# Building a minibinder against a RelE/StbE toxin: substitutions around an exposed tryptophan

The residue that stands out at this site is a tryptophan, the only one in the target sequence. It lies on a strand, next to a helix that presents a tyrosine and a run of greasy side chains. The target is a RelE/StbE family addiction module toxin from a Hyphomonadaceae bacterium, and the binder is an 84-residue minibinder that contacts it through two helices. Everything below, structures and outcomes alike, is computed by a structural model: plausible, but not tested at the bench.

Target sequence: MKILWLESAYLDLIGQIDFIATQNPNAAIGQLEVIENAVDNLSHFPEIGRPRRVASTRELIIQSSPLIVVYRYKPRKKVVQIIRVLHGKQNYPK

Starting binder: SLEEYLRRLREMLRALRLILEEKRREFARARRAREEEEEEEEEEFEEEITALFKEMVKGFKEIAKEYAREYEESEEEEEEEEDQ

Structure prediction before any mutation:
């Protein structure tokens, strides 16, 4: 399964990682690796994300990350498009 | 130092944004000059963006290794100073 990043998701990721880096640079590095691994998992299991109402789009919620990956699975083309990388609002630091 | 690593990470992120912007301009110019199917050109651009993501991950991993090594060295230096 091929993974393709849309410009919107790439820019989302840069902004999210940049913000995290201002708090803790080591955490930013860790979060990028978490996203890399989660997206790689989509290449093997493209339907694990929660479906959205917009056609063929899904949300991958990552337990160890405040970030949510929005993607579209195109089975005919064997492609997963990464559309957005959003921040969940319900993570509170303890 | 941690502030130096923060500065390097932010500089790399800024550079990646600039590279993407230049790639978008190149893509737009090439698209206007050619008569190709839009879907194929969009996929080529998305492939270039995906390559930038892979370079970002690679760069962050290199910075992480340097930070981990320097942290270990500073801990060793602090222990030696306390013994003096």
């Amino acid at each position: 399964m091929k993974i393709l990043w849309l410009e919107s998701a790439y820019l989302d990721l840069i902004g999210q990682i940049d913000f995290i880096a201002t708090q803790n640079p080591n955490a930013a590095i860790g979060q990028l690796e978490v996203i890399e691994n989660a997206v790689d998992n989509l290449s093997h299991f493209p339907e694990i994300g929660r479906p959205r109402r917009v056609a063929s789009t899904r949300e991958l919620i990552i337990q160890s990350s405040p970030l949510i990956v929005v993607y579209r699975y195109k089975p005919r083309k064997k492609v997963v498009q990464i559309i957005r990388v959003l921040h969940g609002k319900q993570n509170y630091p303890k | 130092s941690l502030e130096e690593y923060l500065r390097r990470l932010r500089e790399m992120l800024r550079a990646l944004r600039l590279i993407l912007e230049e790639k978008r301009r190149e893509f737009a110019r090439a698209r206007r000059a050619r008569e190709e199917e839009e879907e194929e050109e969009e996929e080529e651009f998305e492939e270039e963006i995906t390559a930038l993501f892979k370079e970002m991950v690679k760069g962050f991993k290199e910075i992480a290794k340097e930070y981990a090594r320097e942290y270990e060295e500073s801990e060793e230096e602090e222990e030696e100073e306390e013994d003096q």

The tryptophan is target Trp5. In the starting model, Ile49, Thr50 and Phe53 on binder helix 2 cover it. Further along the same helix, Leu52 and Met56 reach target Tyr10, and Phe60 sits among target Ile17, Ala28, Ile29 and Leu32. Binder helix 1 runs along the target helix around Ile14 and Ala21 and reaches Pro25. Charged pairs surround this greasy center, including binder Arg10 with target Asp18 and binder Glu43 with target Lys2.

Each variant below is compared with the parent, meaning the best design so far. The starting binder is the first parent.

## 1. M56F

log: mut=M56F vs ref=the parent -> worse (predicted).

Met56 sits on binder helix 2, in the middle of the greasy patch, against target Tyr10, Leu13, Ile14 and Leu32. With phenylalanine there, the model doesn't settle on a reliable placement, so the new contacts can't be read. A plausible reason is shape: a rigid aromatic ring may not fit a space that flexible methionine fills well. The parent stays as it was.

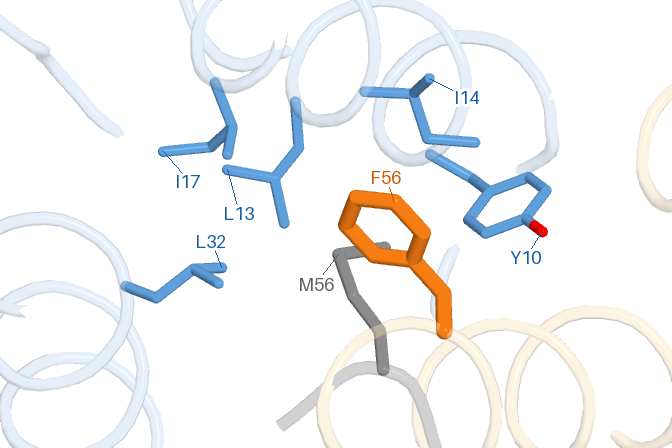
Close-up of M56F with target Tyr10, Leu13, Ile14, Ile17 and Leu32; the old side chain is gray, the new one orange and the target's residues blue. Throughout, dashed lines are the polar contacts of just the one model drawn; the text goes by what most predictions agree on, which may be fewer bonds.

## 2. L20I + R24Y + F53K

Grafting L20I + R24Y + F53K onto the parent is predicted to loosen its grip on the target.

In the parent, Leu20 on helix 1 contacts target Glu7, Tyr10 and Leu11, while Arg24, one turn further on, forms a salt bridge with target Glu7. Phe53 on helix 2 covers target Trp5, Leu13 and Glu36. The variant has no dependable modelled pose, so what the new side chains do is unknown. Putting a charged lysine where an aromatic ring meets Trp5 and Leu13 is a reasonable suspect, but three substitutions arrive together and none can be singled out. The parent is kept.

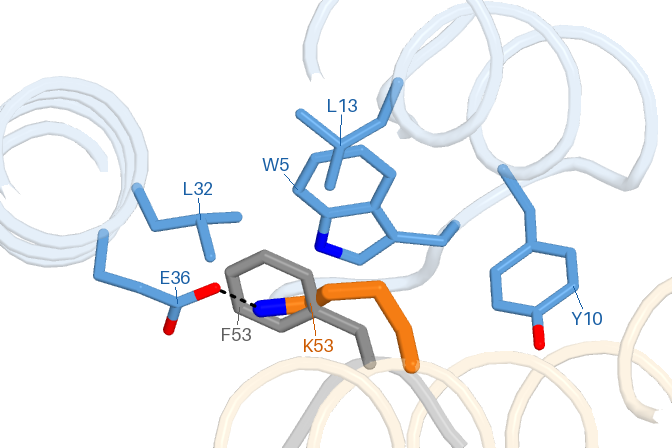
Close-up of F53K with target Trp5, Tyr10, Leu13, Leu32 and Glu36.

## 3. L6S

Here is the call for L6S: binding is predicted to go up, by a large margin.

Leu6 is near the start of binder helix 1, where it rests against target Ala21 and Pro25. The serine that replaces it keeps the contact with Pro25, and its side chain hydrogen-bonds to the backbone of Ala21. Nearby, binder Tyr5 now also touches target Pro25 and Ile29. The likely reason is polarity: serine can pair with a polar backbone group, which leucine cannot do. L6S is carried forward into the new parent.

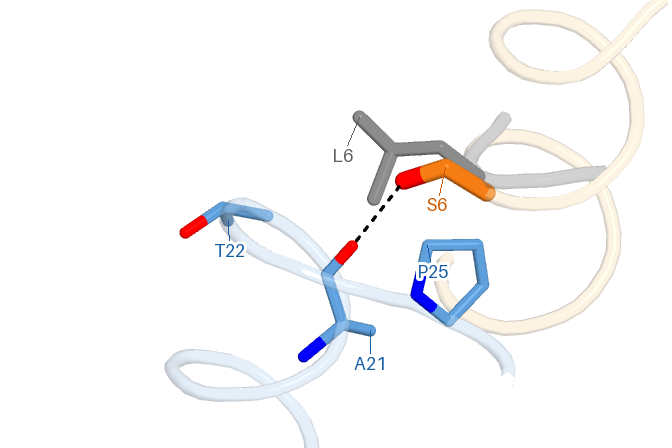
Close-up of L6S with target Ala21, Thr22 and Pro25.

## 4. L52R

Should L52R be adopted, the target is predicted to be held far more weakly.

Leu52 is on binder helix 2, and its one listed partner is target Tyr10. The arginine variant gives no trustworthy pose, so its new contacts stay unknown. The inference is simple: a long, charged side chain replaces a compact greasy one beside an aromatic residue, and the surroundings probably don't repay the cost of burying that charge. This is a single substitution, so the large predicted loss belongs to it alone. The parent is unchanged.

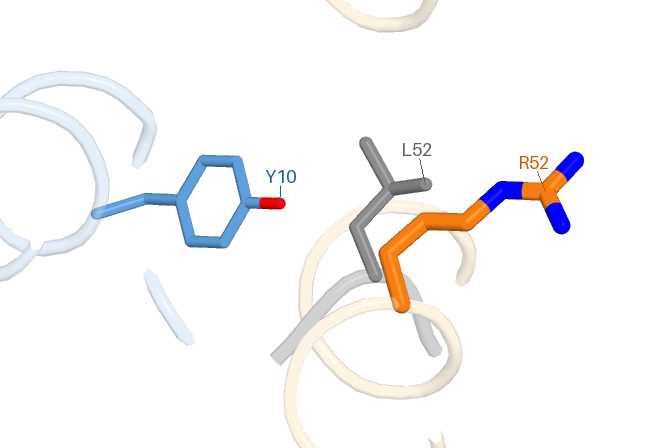
Close-up of L52R with target Tyr10.

## 5. Y5F + R24H + F60A

As far as binding the target goes, Y5F + R24H + F60A is predicted to be beneficial.

At position 5 on helix 1, phenylalanine keeps tyrosine's contacts with target Pro25, Asn26 and Ile29 but gives up its hydrogen bond to Asn26. At position 24, histidine swaps arginine's salt bridge with target Glu7 for a hydrogen bond to the same residue. On helix 2, Phe60 touches target Ile17, Ile29 and Leu32, whereas alanine leaves only marginal contact with the last two. Elsewhere, binder Leu9 and Arg10 now reach target Ala21.

On paper the three sites lose more than they gain, so the contacts don't clearly explain the improvement, and the credit can't be divided. All three substitutions are carried forward together.

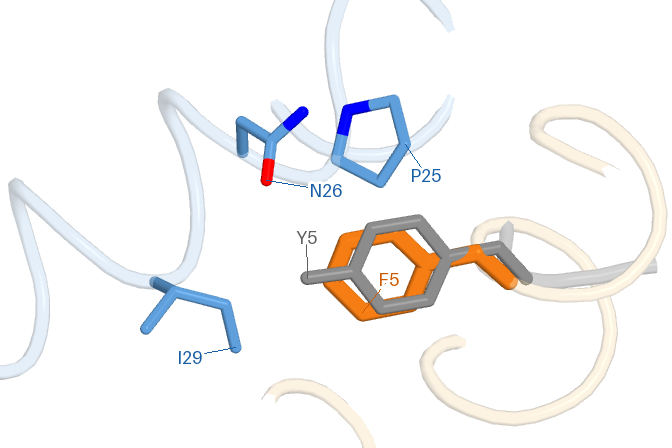
Close-up of Y5F with target Pro25, Asn26 and Ile29.

## 6. I49V

log: mut=I49V vs ref=the parent -> equivalent (predicted).

Ile49 is on binder helix 2, tucked against target Trp5, Leu6, Glu7 and Tyr10. Valine, slightly smaller, keeps the two aromatic partners, Trp5 and Tyr10, and loses touch with Leu6 and Glu7. Both side chains are branched and greasy, which may be why the trimmed contact costs nothing noticeable. The parent stays.

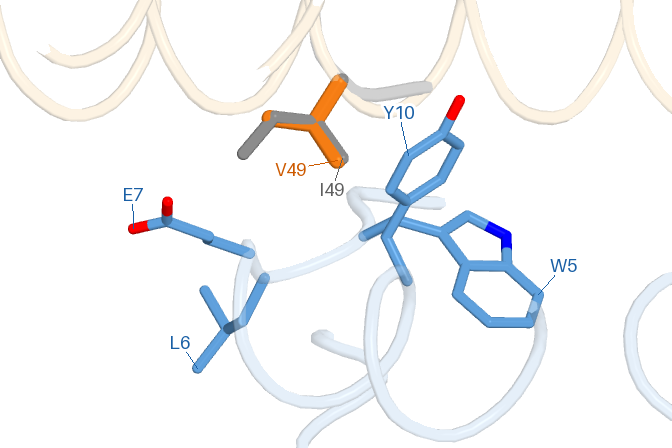
Close-up of I49V with target Trp5, Leu6, Glu7 and Tyr10.

## 7. E41V

Grafting E41V onto the parent is predicted to improve its grip on the target, and by a lot.

Position 41 is on binder helix 2, inside a long run of glutamates. Neither the old glutamate nor the new valine has a steady contact with the target, so the contacts offer no explanation. One possibility is that removing a negative charge from such a crowded acidic stretch helps the binder itself, but nothing here confirms it. E41V is carried forward, and the parent now contains L6S, Y5F, R24H, F60A and E41V.

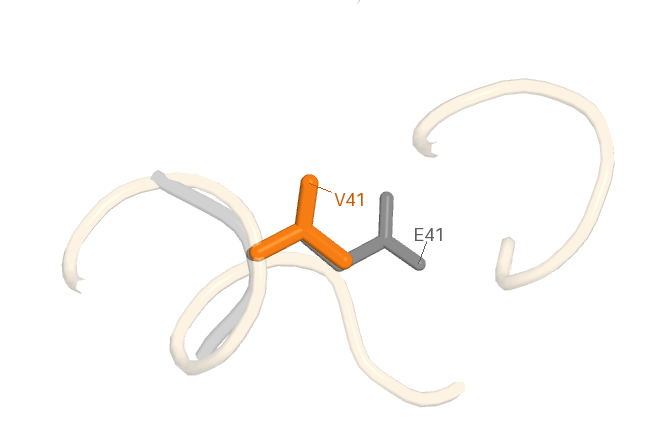
Close-up of E41V, with no target residue close enough to be drawn.

## 8. R17E + E47L + M56L

Here is the call for R17E + E47L + M56L: binding is predicted to be flat.

Arg17 on helix 1 lies over target Leu11 and Ile14, and glutamate keeps only a faint contact with them. On helix 2, Glu47 gives up its salt bridge with target Lys2 when it becomes leucine, which touches target Leu4 instead. Leucine at position 56 keeps target Leu13 and Leu32 but loses Tyr10 and Ile14. Binder Glu43 also drops its contact with Leu4. Small gains and losses may be cancelling, or each change may matter little; the combination can't say which. The parent stays.

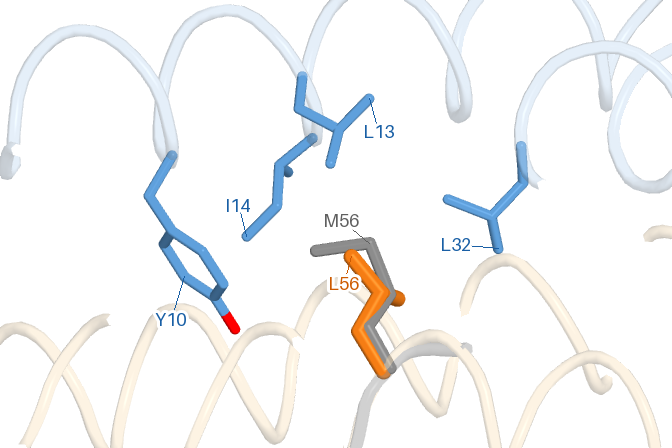
Close-up of M56L with target Tyr10, Leu13, Ile14 and Leu32.

## 9. L13A

Should L13A be adopted, the target is predicted to be held more weakly.

Binder Leu13, midway along helix 1, rests on target Ile14, Ile17 and Asp18. Alanine keeps only a slight touch on Ile14. Other contacts shift too: binder Ser6 loses target Pro25, Arg17 loses Leu11 and Phe45 loses Glu7, while binder Leu2 gains Pro25. The probable cause is size, since alanine is too short to fill the space leucine occupied. The parent is retained.

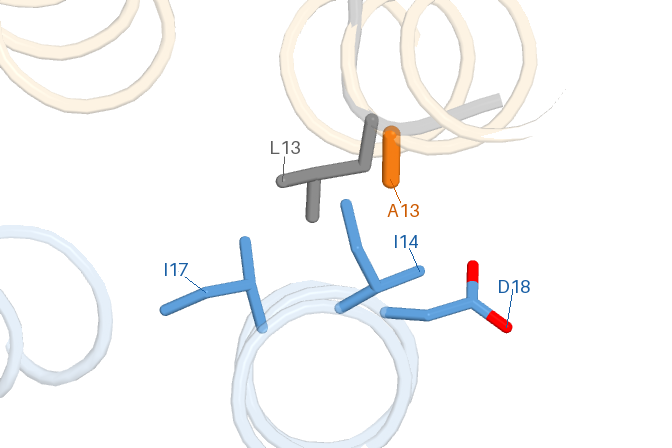
Close-up of L13A with target Ile14, Ile17 and Asp18.

## 10. E46R

As far as binding the target goes, E46R is predicted to be neutral.

Glu46 on binder helix 2 contacts target Leu4 and Leu6 and hydrogen-bonds to Gln81. Arginine loses that hydrogen bond, keeps both leucines and adds target Trp5. Binder His24 also loses some contact with target Glu7. The extra contact from a longer side chain may make up for the missing hydrogen bond, even with the charge reversed. The parent doesn't change.

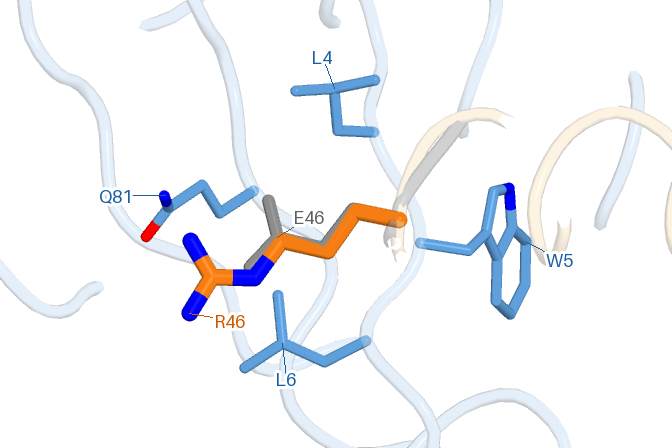
Close-up of E46R with target Leu4, Trp5, Leu6 and Gln81.

## 11. M56L

log: mut=M56L vs ref=the parent -> equivalent (predicted).

This is one of the three substitutions from variant 8, now on its own. As before, leucine keeps target Leu13 and Leu32 and gives up Tyr10 and Ile14. Leucine is greasy and no bulkier than methionine, so it probably still suits the pocket, whereas phenylalanine at this position is predicted to be worse. The parent keeps its methionine.

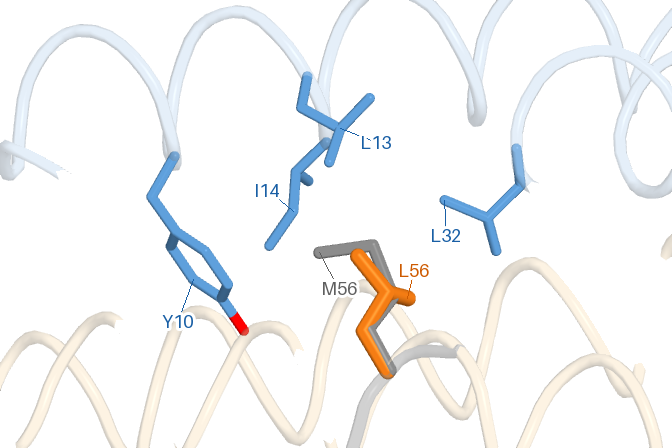
Close-up of M56L with target Tyr10, Leu13, Ile14 and Leu32.

## 12. F5W + R17N + F53L

Grafting F5W + R17N + F53L onto the parent is predicted to loosen its grip on the target severely.

The tryptophan at binder position 5 keeps all of phenylalanine's partners: target Pro25, Asn26 and Ile29. Asparagine at position 17 is shorter than arginine and only grazes target Tyr10, Leu11 and Ile14. Leucine at position 53 still meets target Trp5, Tyr10 and Leu13 but loses Glu36. The damage spreads, as binder Leu13 loses target Ile14, Ile49 loses Leu6 and Met56 loses Leu13. Losing an aromatic ring next to Trp5 may contribute, but the three changes can't be separated. The parent stays in place.

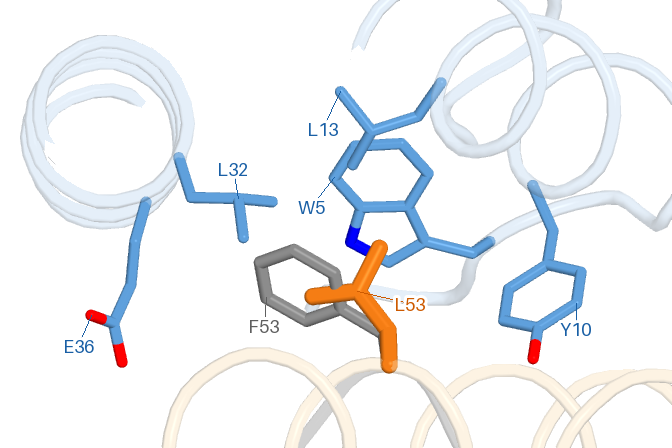
Close-up of F53L with target Trp5, Tyr10, Leu13, Leu32 and Glu36.

## 13. E39G

Here is the call for E39G: binding is predicted to be flat.

Glu39, early in binder helix 2, forms a salt bridge with target Lys77. Glycine has no side chain to replace it and makes no steady contact. The bridge apparently contributes little, perhaps because pairing two charges also means stripping water from both. The parent remains.

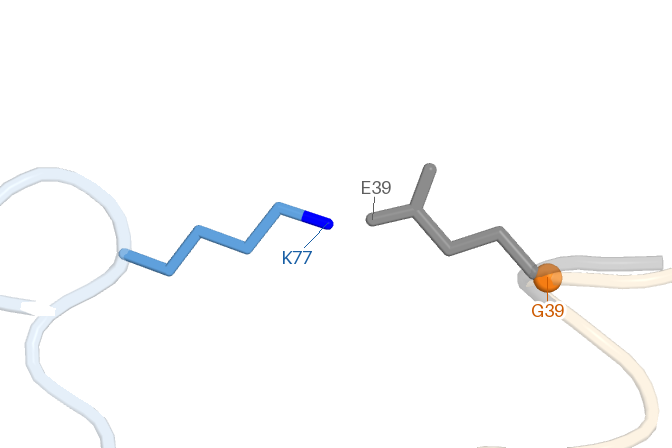
Close-up of E39G with target Lys77.

## 14. K61F

Should K61F be adopted, the target is predicted to be held equally tightly.

Lys61 on binder helix 2 lies against target Glu33 and forms a salt bridge with Glu36. Phenylalanine keeps Glu33, gives up the bridge and picks up target Ile29. One kind of contact is traded for another, charge for greasy surface, and the two probably come out about even. The parent is kept.

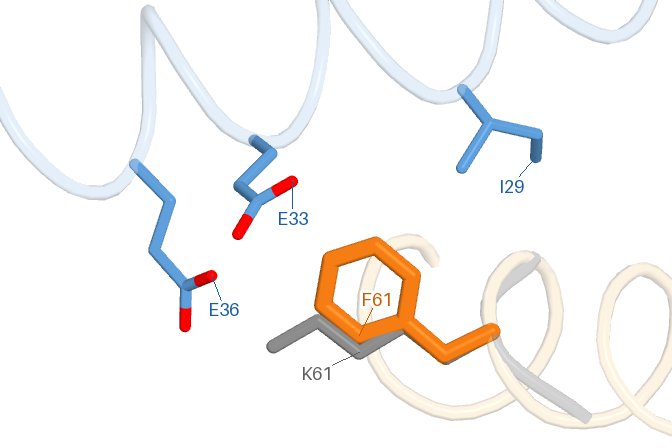
Close-up of K61F with target Ile29, Glu33 and Glu36.

## 15. F5T

As far as binding the target goes, F5T is predicted to be neutral.

Threonine at position 5 on helix 1 still touches target Pro25 but is too small to hold on to Asn26 and Ile29. Two helix 2 neighbors pick those up: binder Ala60 now meets Ile29, and Tyr67 meets Asn26. That cover may be why the loss of a whole ring doesn't show. The parent keeps Phe5.

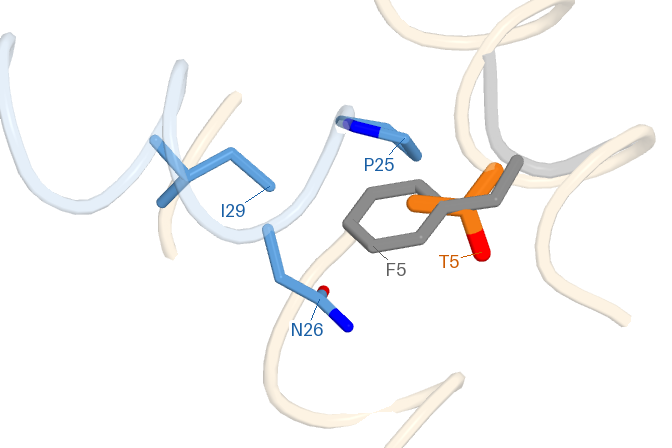
Close-up of F5T with target Pro25, Asn26 and Ile29.

## 16. I49V

log: mut=I49V vs ref=the parent -> equivalent (predicted).

This is the substitution from variant 6, now on a parent that carries E41V. The picture repeats: valine holds target Trp5 and Tyr10 and lets go of Leu6 and Glu7. The same inference applies, that a slightly smaller branched side chain is enough here. The parent stays with isoleucine.

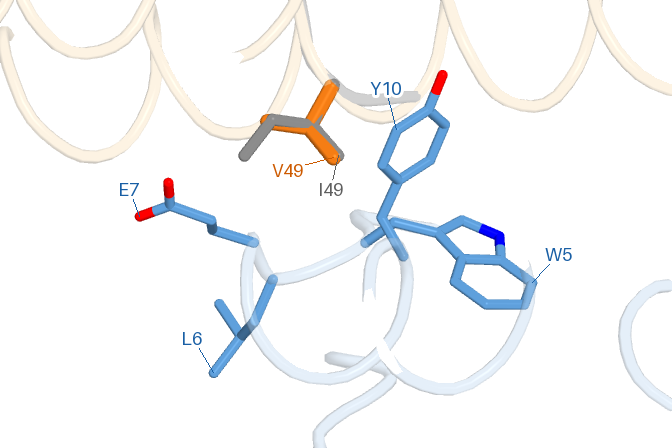
Close-up of I49V with target Trp5, Leu6, Glu7 and Tyr10.

## 17. L2A

Grafting L2A onto the parent is predicted to leave its grip on the target unchanged.

Leu2, at the very start of binder helix 1, has only a loose brush with target Pro25 and Asn26. Alanine keeps a similar brush with Pro25 alone. With so little contact to begin with, a smaller side chain has little to lose. The parent is unchanged.

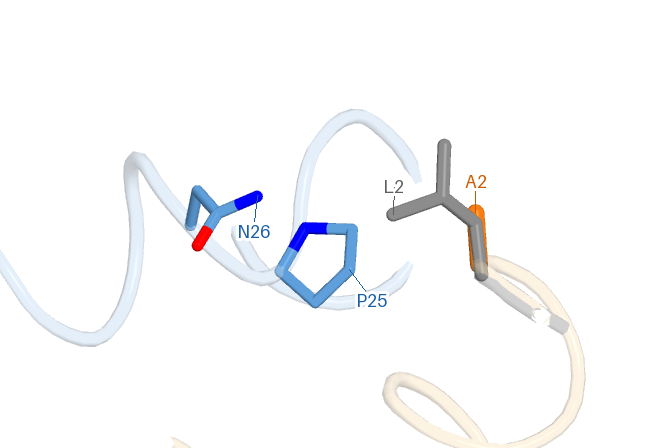
Close-up of L2A with target Pro25 and Asn26.

## 18. E46Q

Here is the call for E46Q: binding is predicted to be flat.

Glutamine is nearly the same size as glutamate but carries no charge. It keeps every contact at this helix 2 position: target Leu4 and Leu6, plus the hydrogen bond to Gln81. The negative charge therefore seems unnecessary here, in line with the neutral result for arginine. The parent stands.

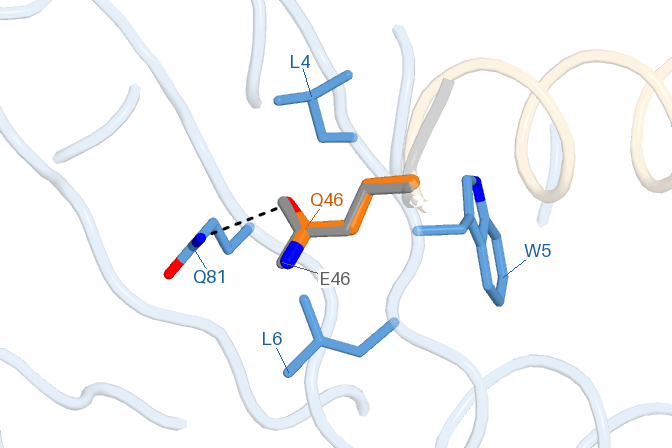
Close-up of E46Q with target Leu4, Trp5, Leu6 and Gln81.

## The design that comes out on top

The best design is the parent set at variant 7: the starting binder plus L6S, Y5F, R24H, F60A and E41V. It is predicted to bind far better than the starting binder, and its interface is modelled with confidence.

Final binder: SLEEFSRRLREMLRALRLILEEKHREFARARRAREEEEEEVEEEFEEEITALFKEMVKGAKEIAKEYAREYEESEEEEEEEEDQ

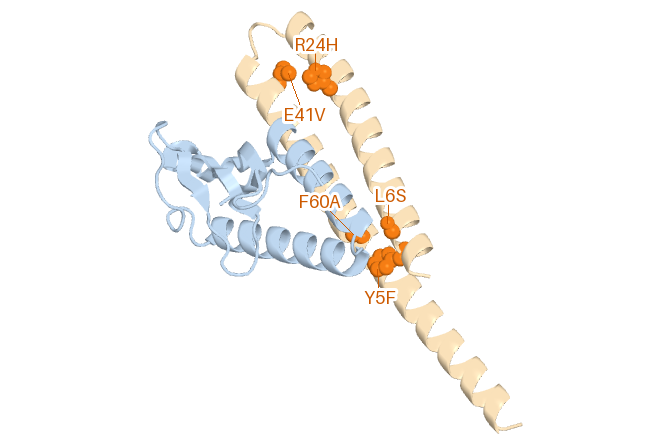
The whole final complex, with the target in pale blue, the binder in pale orange and the side chains that differ from the start as orange spheres.

## What this target wants from a binder

The predictions favor a greasy core on two helices. Binder position 52, facing target Tyr10, calls for a compact greasy side chain, and arginine there is expected to be very costly. Position 13 needs the bulk of leucine against target Ile14 and Ile17, as alanine falls short. Position 56 accepts methionine or leucine but not phenylalanine, and position 49 accepts isoleucine or valine against Trp5 and Tyr10.

Position 53 is best left as phenylalanine, with some doubt: lysine and leucine there both appear in losing combinations, never alone. Position 20 is similar, as isoleucine was tried only within a losing trio.

Near target Ala21, a small polar side chain pays off. Serine at position 6 is the clearest contact-based gain, pairing with the target's backbone where leucine could not. Valine at position 41 is an equally large predicted gain with no contact to explain it, a reminder that residues away from the interface can matter.

The rim is forgiving. Single changes at positions 2, 39, 46 and 61 are all predicted to be neutral, even when a salt bridge or hydrogen bond disappears. Position 5 tolerates threonine in place of phenylalanine. Histidine at 24 and alanine at 60 came in with a winning trio, so their separate worth is unknown. Position 17 is also unresolved, since glutamate sits in a neutral combination and asparagine in a very poor one.

In short, the predictions favor protecting the greasy center, keeping charge and oversized rings out of it, offering a small polar group to the backbone at Ala21, and not counting on extra salt bridges at the edge to add much.